Fitting a nanobody to a DUF448 domain-containing protein

The target, a DUF448 domain-containing protein from Bacillota, offered a surface where small hydrophobic patches lay among lysines, glutamates and side-chain amides. A binder had to cover the greasy parts without burying polar groups that lacked partners. All structures and binding effects described here were computed, and only experiments could confirm them.

Target sequence: MKKRKTPMRMCIACHEMKAKKELIRVVKSPEGEINIDLKGKVPGRGAYLCKNQICMDMAAKRRQLEKAFSIKIEQEVYEKLKAQLNEGEVD

Starting nanobody: QVQLVESGGGLVQAGGSLRLSCAASGYTESYKVMGWFRQAPGKEREGVAAMFLGDGRTLYADSVKGRFTISRDKGKNTVYLQMDSLKPEDTATYYCAASRSTSFVARYAQWGQGTQVTVSS

Modelled complex:
Amino acid sequence: MKKRKTPMRMCIACHEMKAKKELIRVVKSPEGEINIDLKGKVPGRGAYLCKNQICMDMAAKRRQLEKAFSIKIEQEVYEKLKAQLNEGEVD
Amino acid sequence: QVQLVESGGGLVQAGGSLRLSCAASGYTESYKVMGWFRQAPGKEREGVAAMFLGDGRTLYADSVKGRFTISRDKGKNTVYLQMDSLKPEDTATYYCAASRSTSFVARYAQWGQGTQVTVSS
Repeated sequence: MKKRKTPMRMCIACHEMKAKKELIRVVKSPEGEINIDLKGKVPGRGAYLCKNQICMDMAAKRRQLEKAFSIKIEQEVYEKLKAQLNEGEVD
Repeated sequence: QVQLVESGGGLVQAGGSLRLSCAASGYTESYKVMGWFRQAPGKEREGVAAMFLGDGRTLYADSVKGRFTISRDKGKNTVYLQMDSLKPEDTATYYCAASRSTSFVARYAQWGQGTQVTVSS
């Protein structure tokens, strides 16, 4: 029996439930900026994605972040998010 | 040291099939994800398919879902990509990739040297 429950969230792209540490949180700030929230402490509306390029590309192609945040998202923003994803990975 | 060696690429007519293989040498039991990326000339490298080795779950790019199947021999260091109903748009260099984390991100994956797949119309 587990003594502690790991927080779980669903990836918006593949719909799998995963521990929050295995996901990135994408946040729309009150000012409308969209960034990856690495620490999970940024206020605002959030959506979760797996830390992989397949899920990021799926979310972009399907416009899932646009639907989640109710705004138009330019391609430049998606490219910024992919760059942030790559910079946050260290094996 | 771990090396990934791809094979099975070639020239095929549209509608045809190819099966890519990726043999990993060295200590592979720490890998958590194995899969495939591809890159066509003038385009960014894109993820194609991934297999999460802990539970066998698979993930496919929308452009290949239903046509490509990733698989792995149990207890083997080999991952396969079965490619059916090939289209000219599938023409690219295909790279096997493996990661010791549950992340499957191009920058941090271990990479093979690639195998060319060319689909003629």

Numbering ran sequentially along each chain, without an antibody scheme, and all swaps were in the nanobody. In the starting model, its CDR3 loop lay against target K51, Q53, L85, N86 and V90, while CDR2 touched target E16, I54 and C55. Framework residues E44 and D62 formed salt bridges with target K82 and R62. This nanobody served as the current lead until a design scored above it.

The first design swapped R to L at position 57 and S to N at 101, and predicted affinity fell sharply. Binder R57 had rested against target E16, whereas S101 only grazed target D91. Removing a positive charge beside a glutamate may have hurt, but the variant had no reliable pose in which to check.

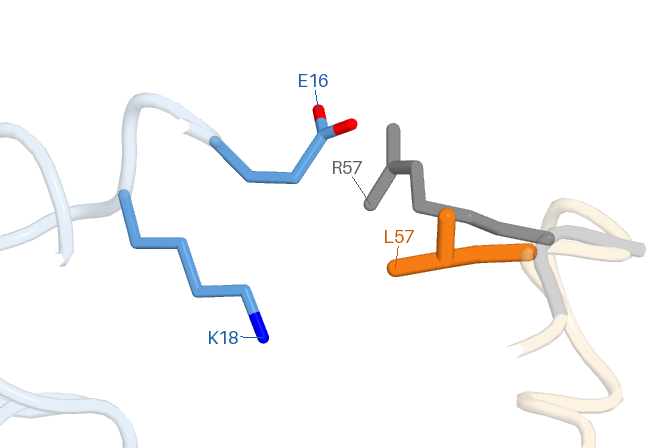
R to L at position 57 near target E16 and K18, overlaid on the earlier pose, with the old side chain gray, the new one orange and target residues blue. These views use one predicted model apiece and draw its polar contacts as dashes; the description keeps to bonds found in a majority of the models.

Swapping S to R at position 101, F to H at 104 and V to Y at 105 also caused a large predicted drop. Binder F104 had made backbone hydrogen bonds with target K51 and Q53, and V105 had touched target L85. The new pose was uncertain, though a tyrosine might have crowded the space that valine filled.

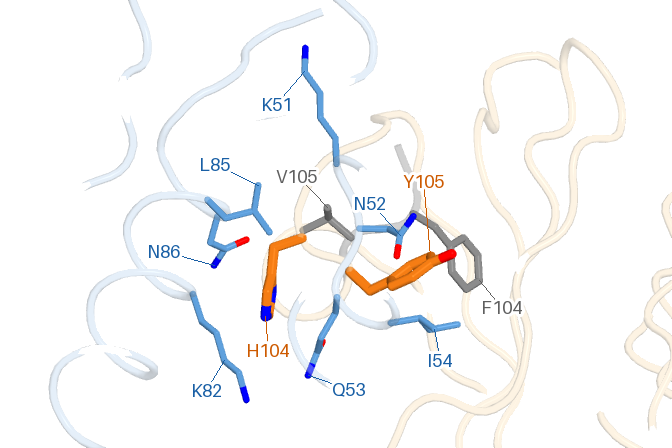
F to H at 104 and V to Y at 105, near target K51, Q53 and L85.

With F to M at position 104 and Y to L at 108, the design scored below the current lead and could not be placed with confidence. Both swaps removed rings, including the one against target V90, so hydrophobic character alone was perhaps insufficient.

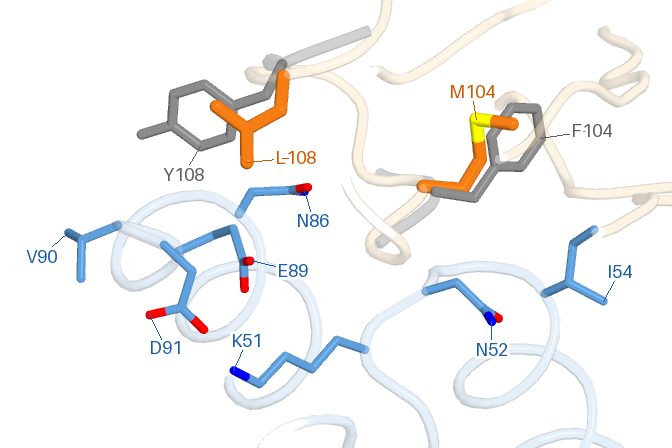
F to M at 104 and Y to L at 108, near target K51, N52 and V90.

Predicted affinity decreased with T to A at position 102, S to T at 103 and V to Y at 105. The old threonine and serine had only brushed the target around K51. No dependable pose emerged, but suspicion again fell on the bulky tyrosine beside target L85.

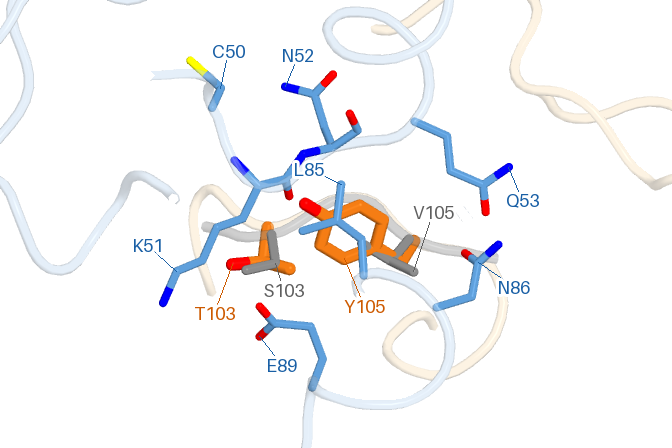
S to T at 103 and V to Y at 105, near target K51, L85 and E89.

The pairing of S to N at position 101 and R to W at 107 was strongly disfavored by the calculation. Binder R107 had lain against target N86, a polar neighbor that might suit arginine better than a rigid indole. The new contacts could not be established.

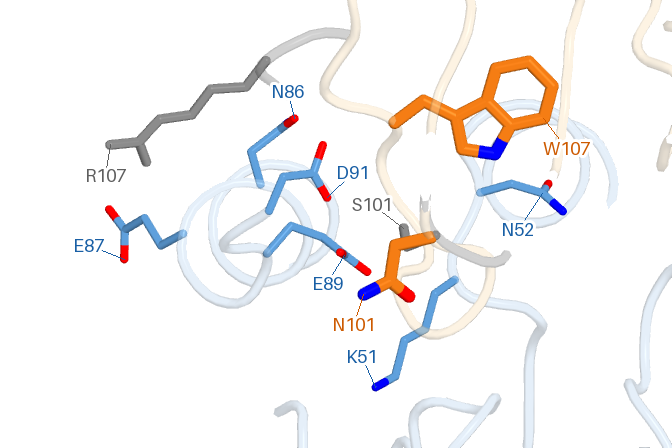
S to N at 101 and R to W at 107, overlaid on the earlier pose near target N86, E87 and D91.

A design with F to L at position 52, F to Q at 104 and R to Y at 107 was predicted to bind far more weakly. Binder F52 had hardly reached target K18 and N52, making the two better-connected CDR3 positions likelier culprits, although the pose was too doubtful to tell.

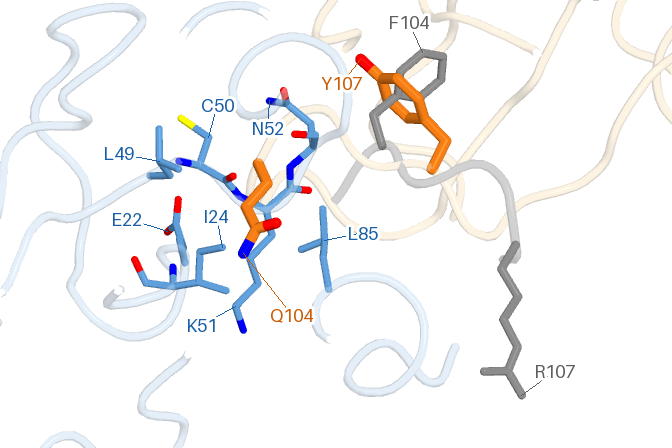
F to Q at 104 and R to Y at 107, overlaid on the earlier pose near target K51, N52 and L85.

Swapping S to E at position 103 and Y to F at 108 lowered predicted affinity steeply and left the binding mode unresolved. The old serine had sat near both target K51 and E89, so repulsion from the latter could have outweighed attraction to the former.

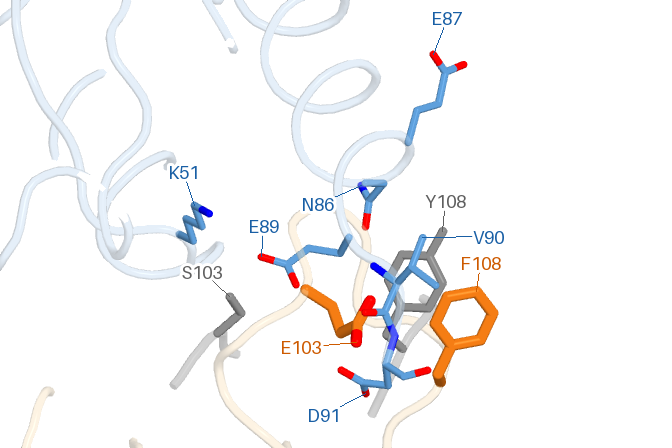
S to E at 103 and Y to F at 108, overlaid on the earlier pose near target K51, E89 and V90.

The calculation also disfavored S to N at position 99 with Y to F at 108, again without a trustworthy pose. Binder S99 had no consistent target contact. Phenylalanine kept a ring for target V90 but lacked the hydroxyl, hinting that a polar group mattered at 108.

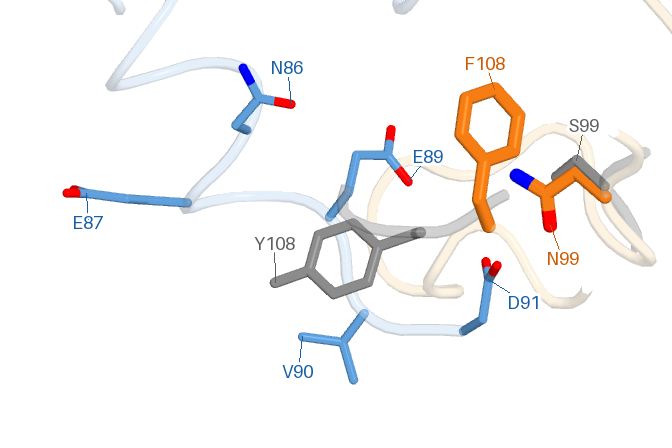
S to N at 99 and Y to F at 108, overlaid on the earlier pose near target N86, E89 and V90.

With L to F at position 59 and V to K at 105, predicted affinity fell a long way. Binder L59 had fitted against target I54 and C55. A larger ring there, or a charge beside target L85, could have spoiled the packing, but no firm pose supported either idea.

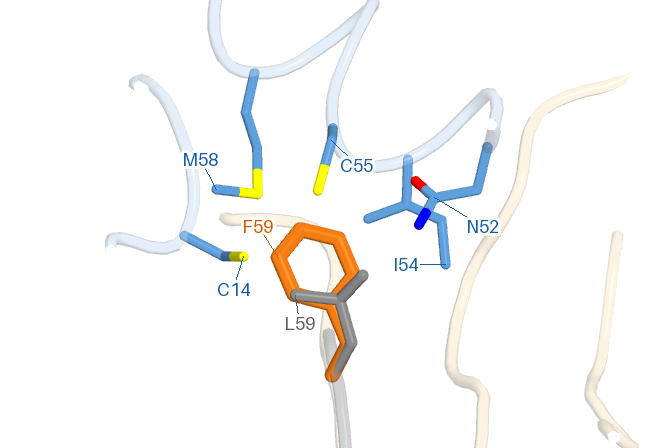
L to F at 59, overlaid on the earlier pose near target I54, C55 and M58.

Next came S to Y at position 103 and Y to H at 108, and predicted affinity rose. Where serine had scarcely touched, binder Y103 spread across target K51, L85, G88, E89 and V90 and hydrogen-bonded to the L85 backbone. Binder H108 retained the contact with target V90 and added a hydrogen bond to the target backbone at G88. Polar rings seemed suited to this mixed surface. Binder E46 also gained a salt bridge with target K61, and the design became the current lead.

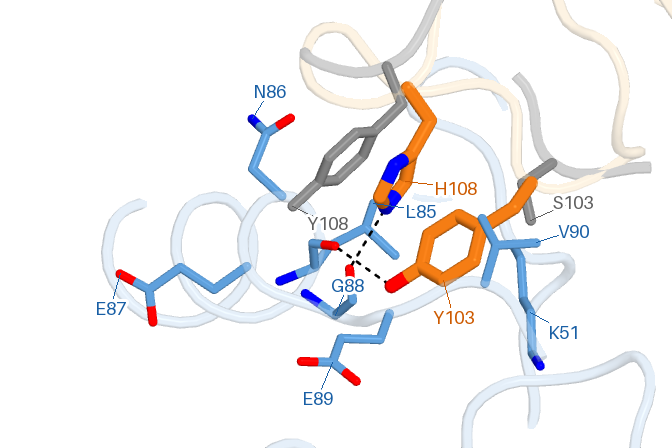
S to Y at 103 and Y to H at 108, near target K51, L85, G88 and V90.

Adding V to T at position 105 and A to P at 106 increased predicted affinity again. Threonine, about the size of valine, gave up contacts with target N52 and Q53 but stayed against L85 and N86, hydrogen-bonding to the latter. Proline replaced alanine's backbone hydrogen bonds to target Q53 and N86 with packing against Q53, and may have stiffened the loop. The binder's R45 backbone picked up a hydrogen bond to target Q53. Both swaps were carried forward.

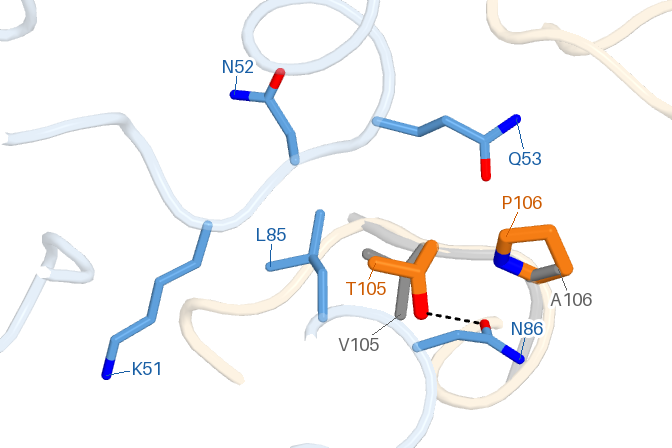
V to T at 105 and A to P at 106, near target Q53, L85 and N86.

The design with Y to L at position 103 and R to K at 107 scored far below the current lead. Lysine preserved arginine's contacts with target N86 and E87, including the E87 salt bridge. Leucine still touched target K51, G88 and E89 but no longer reached L85. That pointed toward the lost tyrosine, without clearing the lysine.

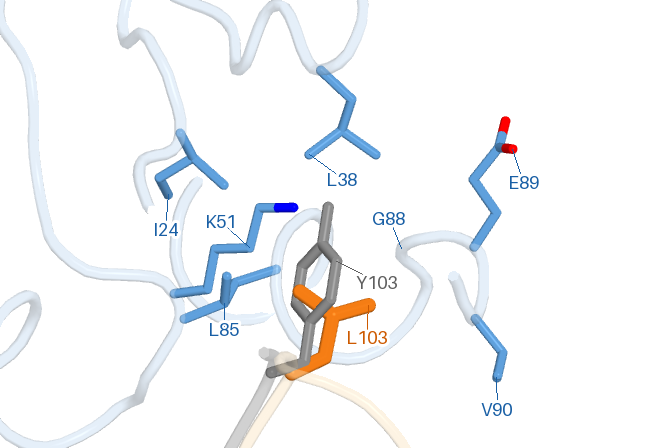
Y to L at 103, near target K51, L85, G88 and E89.

Swapping R to E at position 57 and R to N at 107 brought a large decrease in predicted affinity and an unreliable pose. Glutamate might have eased repulsion from target K18, but target E16 was also nearby. Asparagine had no charge with which to replace the salt bridge to target E87.

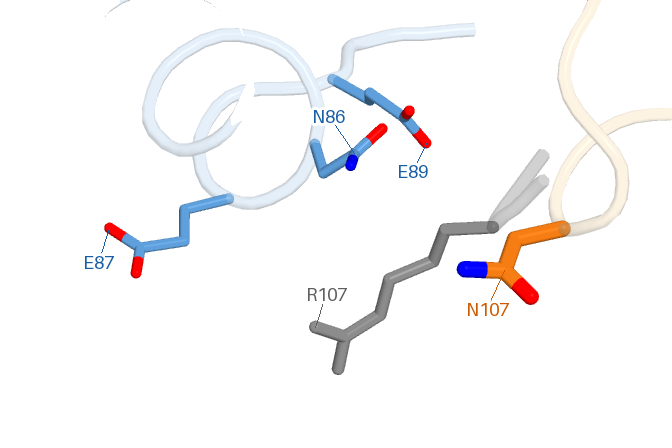
R to N at 107, near target N86, E87 and E89.

The combination of Y to D at position 103 and R to P at 107 was predicted to bind much more weakly. Its placement was uncertain, but aspartate exchanged a broad ring for a negative charge near target E89, while proline lacked both arginine's charge and its backbone NH.

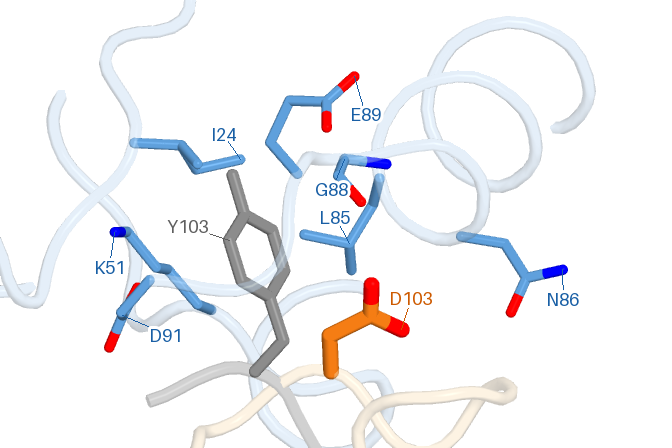
Y to D at 103, overlaid on the earlier pose near target K51, L85 and E89.

Pairing Y to D at position 103 with F to N at 104 was heavily disfavored too, with no convincing pose. Binder F104 had touched target N52 besides making its backbone hydrogen bonds. Asparagine could in principle make those bonds, so the loss of two adjacent rings seemed a likelier explanation.

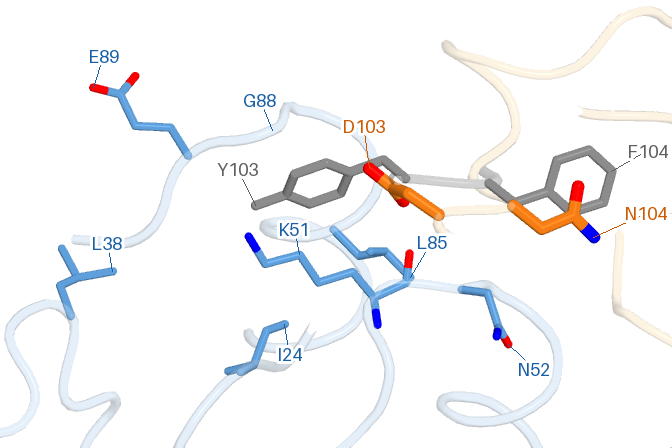
Y to D at 103 and F to N at 104, near target K51, N52 and L85.

With F to Y at position 52, D to S at 55 and T to G at 102, predicted affinity rose. The new hydroxyl at 52 turned a glancing contact into a hydrogen bond with target N52. Position 55 stayed clear of the target, and glycine gave up threonine's hydrogen bond to target K51. Binder L59, Y103 and F104 gained contacts with target N52, I24 and I54 respectively, perhaps as the loops resettled, while binder H108 lost its bond to target G88. This became the current lead.

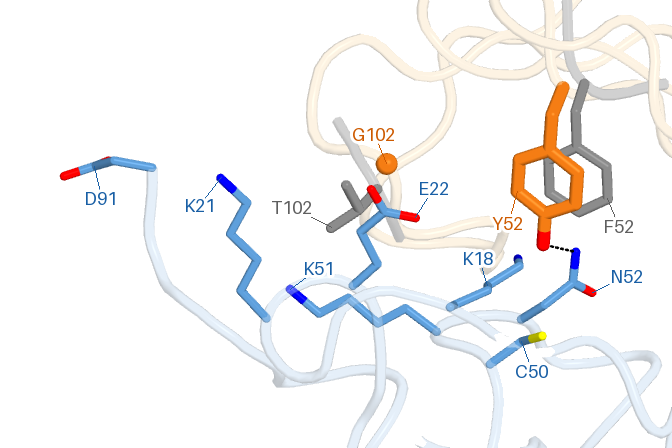
F to Y at 52 and T to G at 102, near target K18, K51 and N52.

Swapping E to S at position 29 and G to A at 54 left predicted affinity essentially unchanged. Neither position held a steady target contact before or after, though binder Y103 lost touch with target I24. The swaps were not kept.

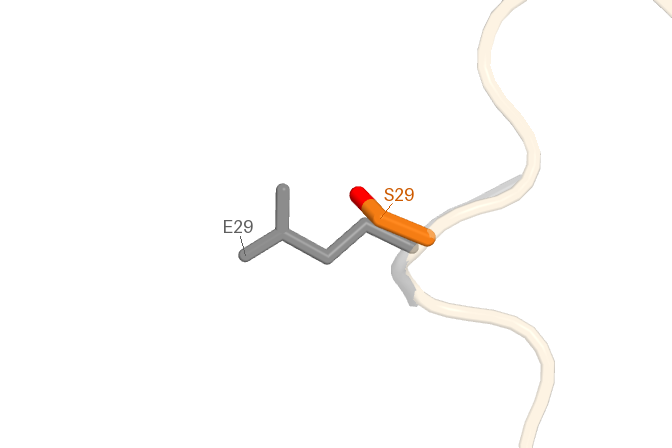
E to S at 29, with no target residue close enough to be drawn.

The best design overall therefore carried Y52, S55, G102, Y103, T105, P106 and H108. It had a confidently modelled interface and was predicted to bind far more tightly than the starting nanobody.

Final nanobody: QVQLVESGGGLVQAGGSLRLSCAASGYTESYKVMGWFRQAPGKEREGVAAMYLGSGRTLYADSVKGRFTISRDKGKNTVYLQMDSLKPEDTATYYCAASRSGYFTPRHAQWGQGTQVTVSS

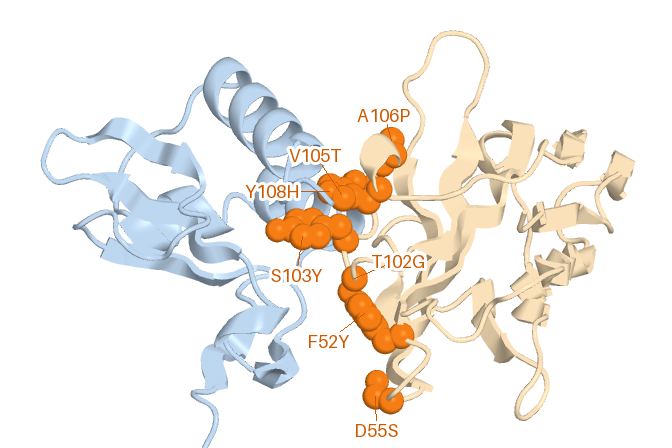
The final complex, with the target pale blue, the binder pale orange and side chains that differ from the start as orange spheres.

Because swaps always came in groups, each position's preference was an inference. The predictions favored an interface centered on CDR3: a tyrosine at 103 covering target I24, K51 and L85, and a phenylalanine at 104 against target N52 and I54, its backbone bonded to target K51 and Q53. They favored a compact hydrogen-bonding threonine at 105, proline at 106, arginine at 107 facing target E87, and a polar ring at 108, all gathered around target N86. In CDR2, binder Y52 supplied a hydrogen bond, R57 a salt bridge and L59 hydrophobic packing, supported by the framework salt bridges from E44 and D62. The predictions argued against acidic or aliphatic replacements at 103, large or charged side chains at 105, and giving up F104, R107 or R57.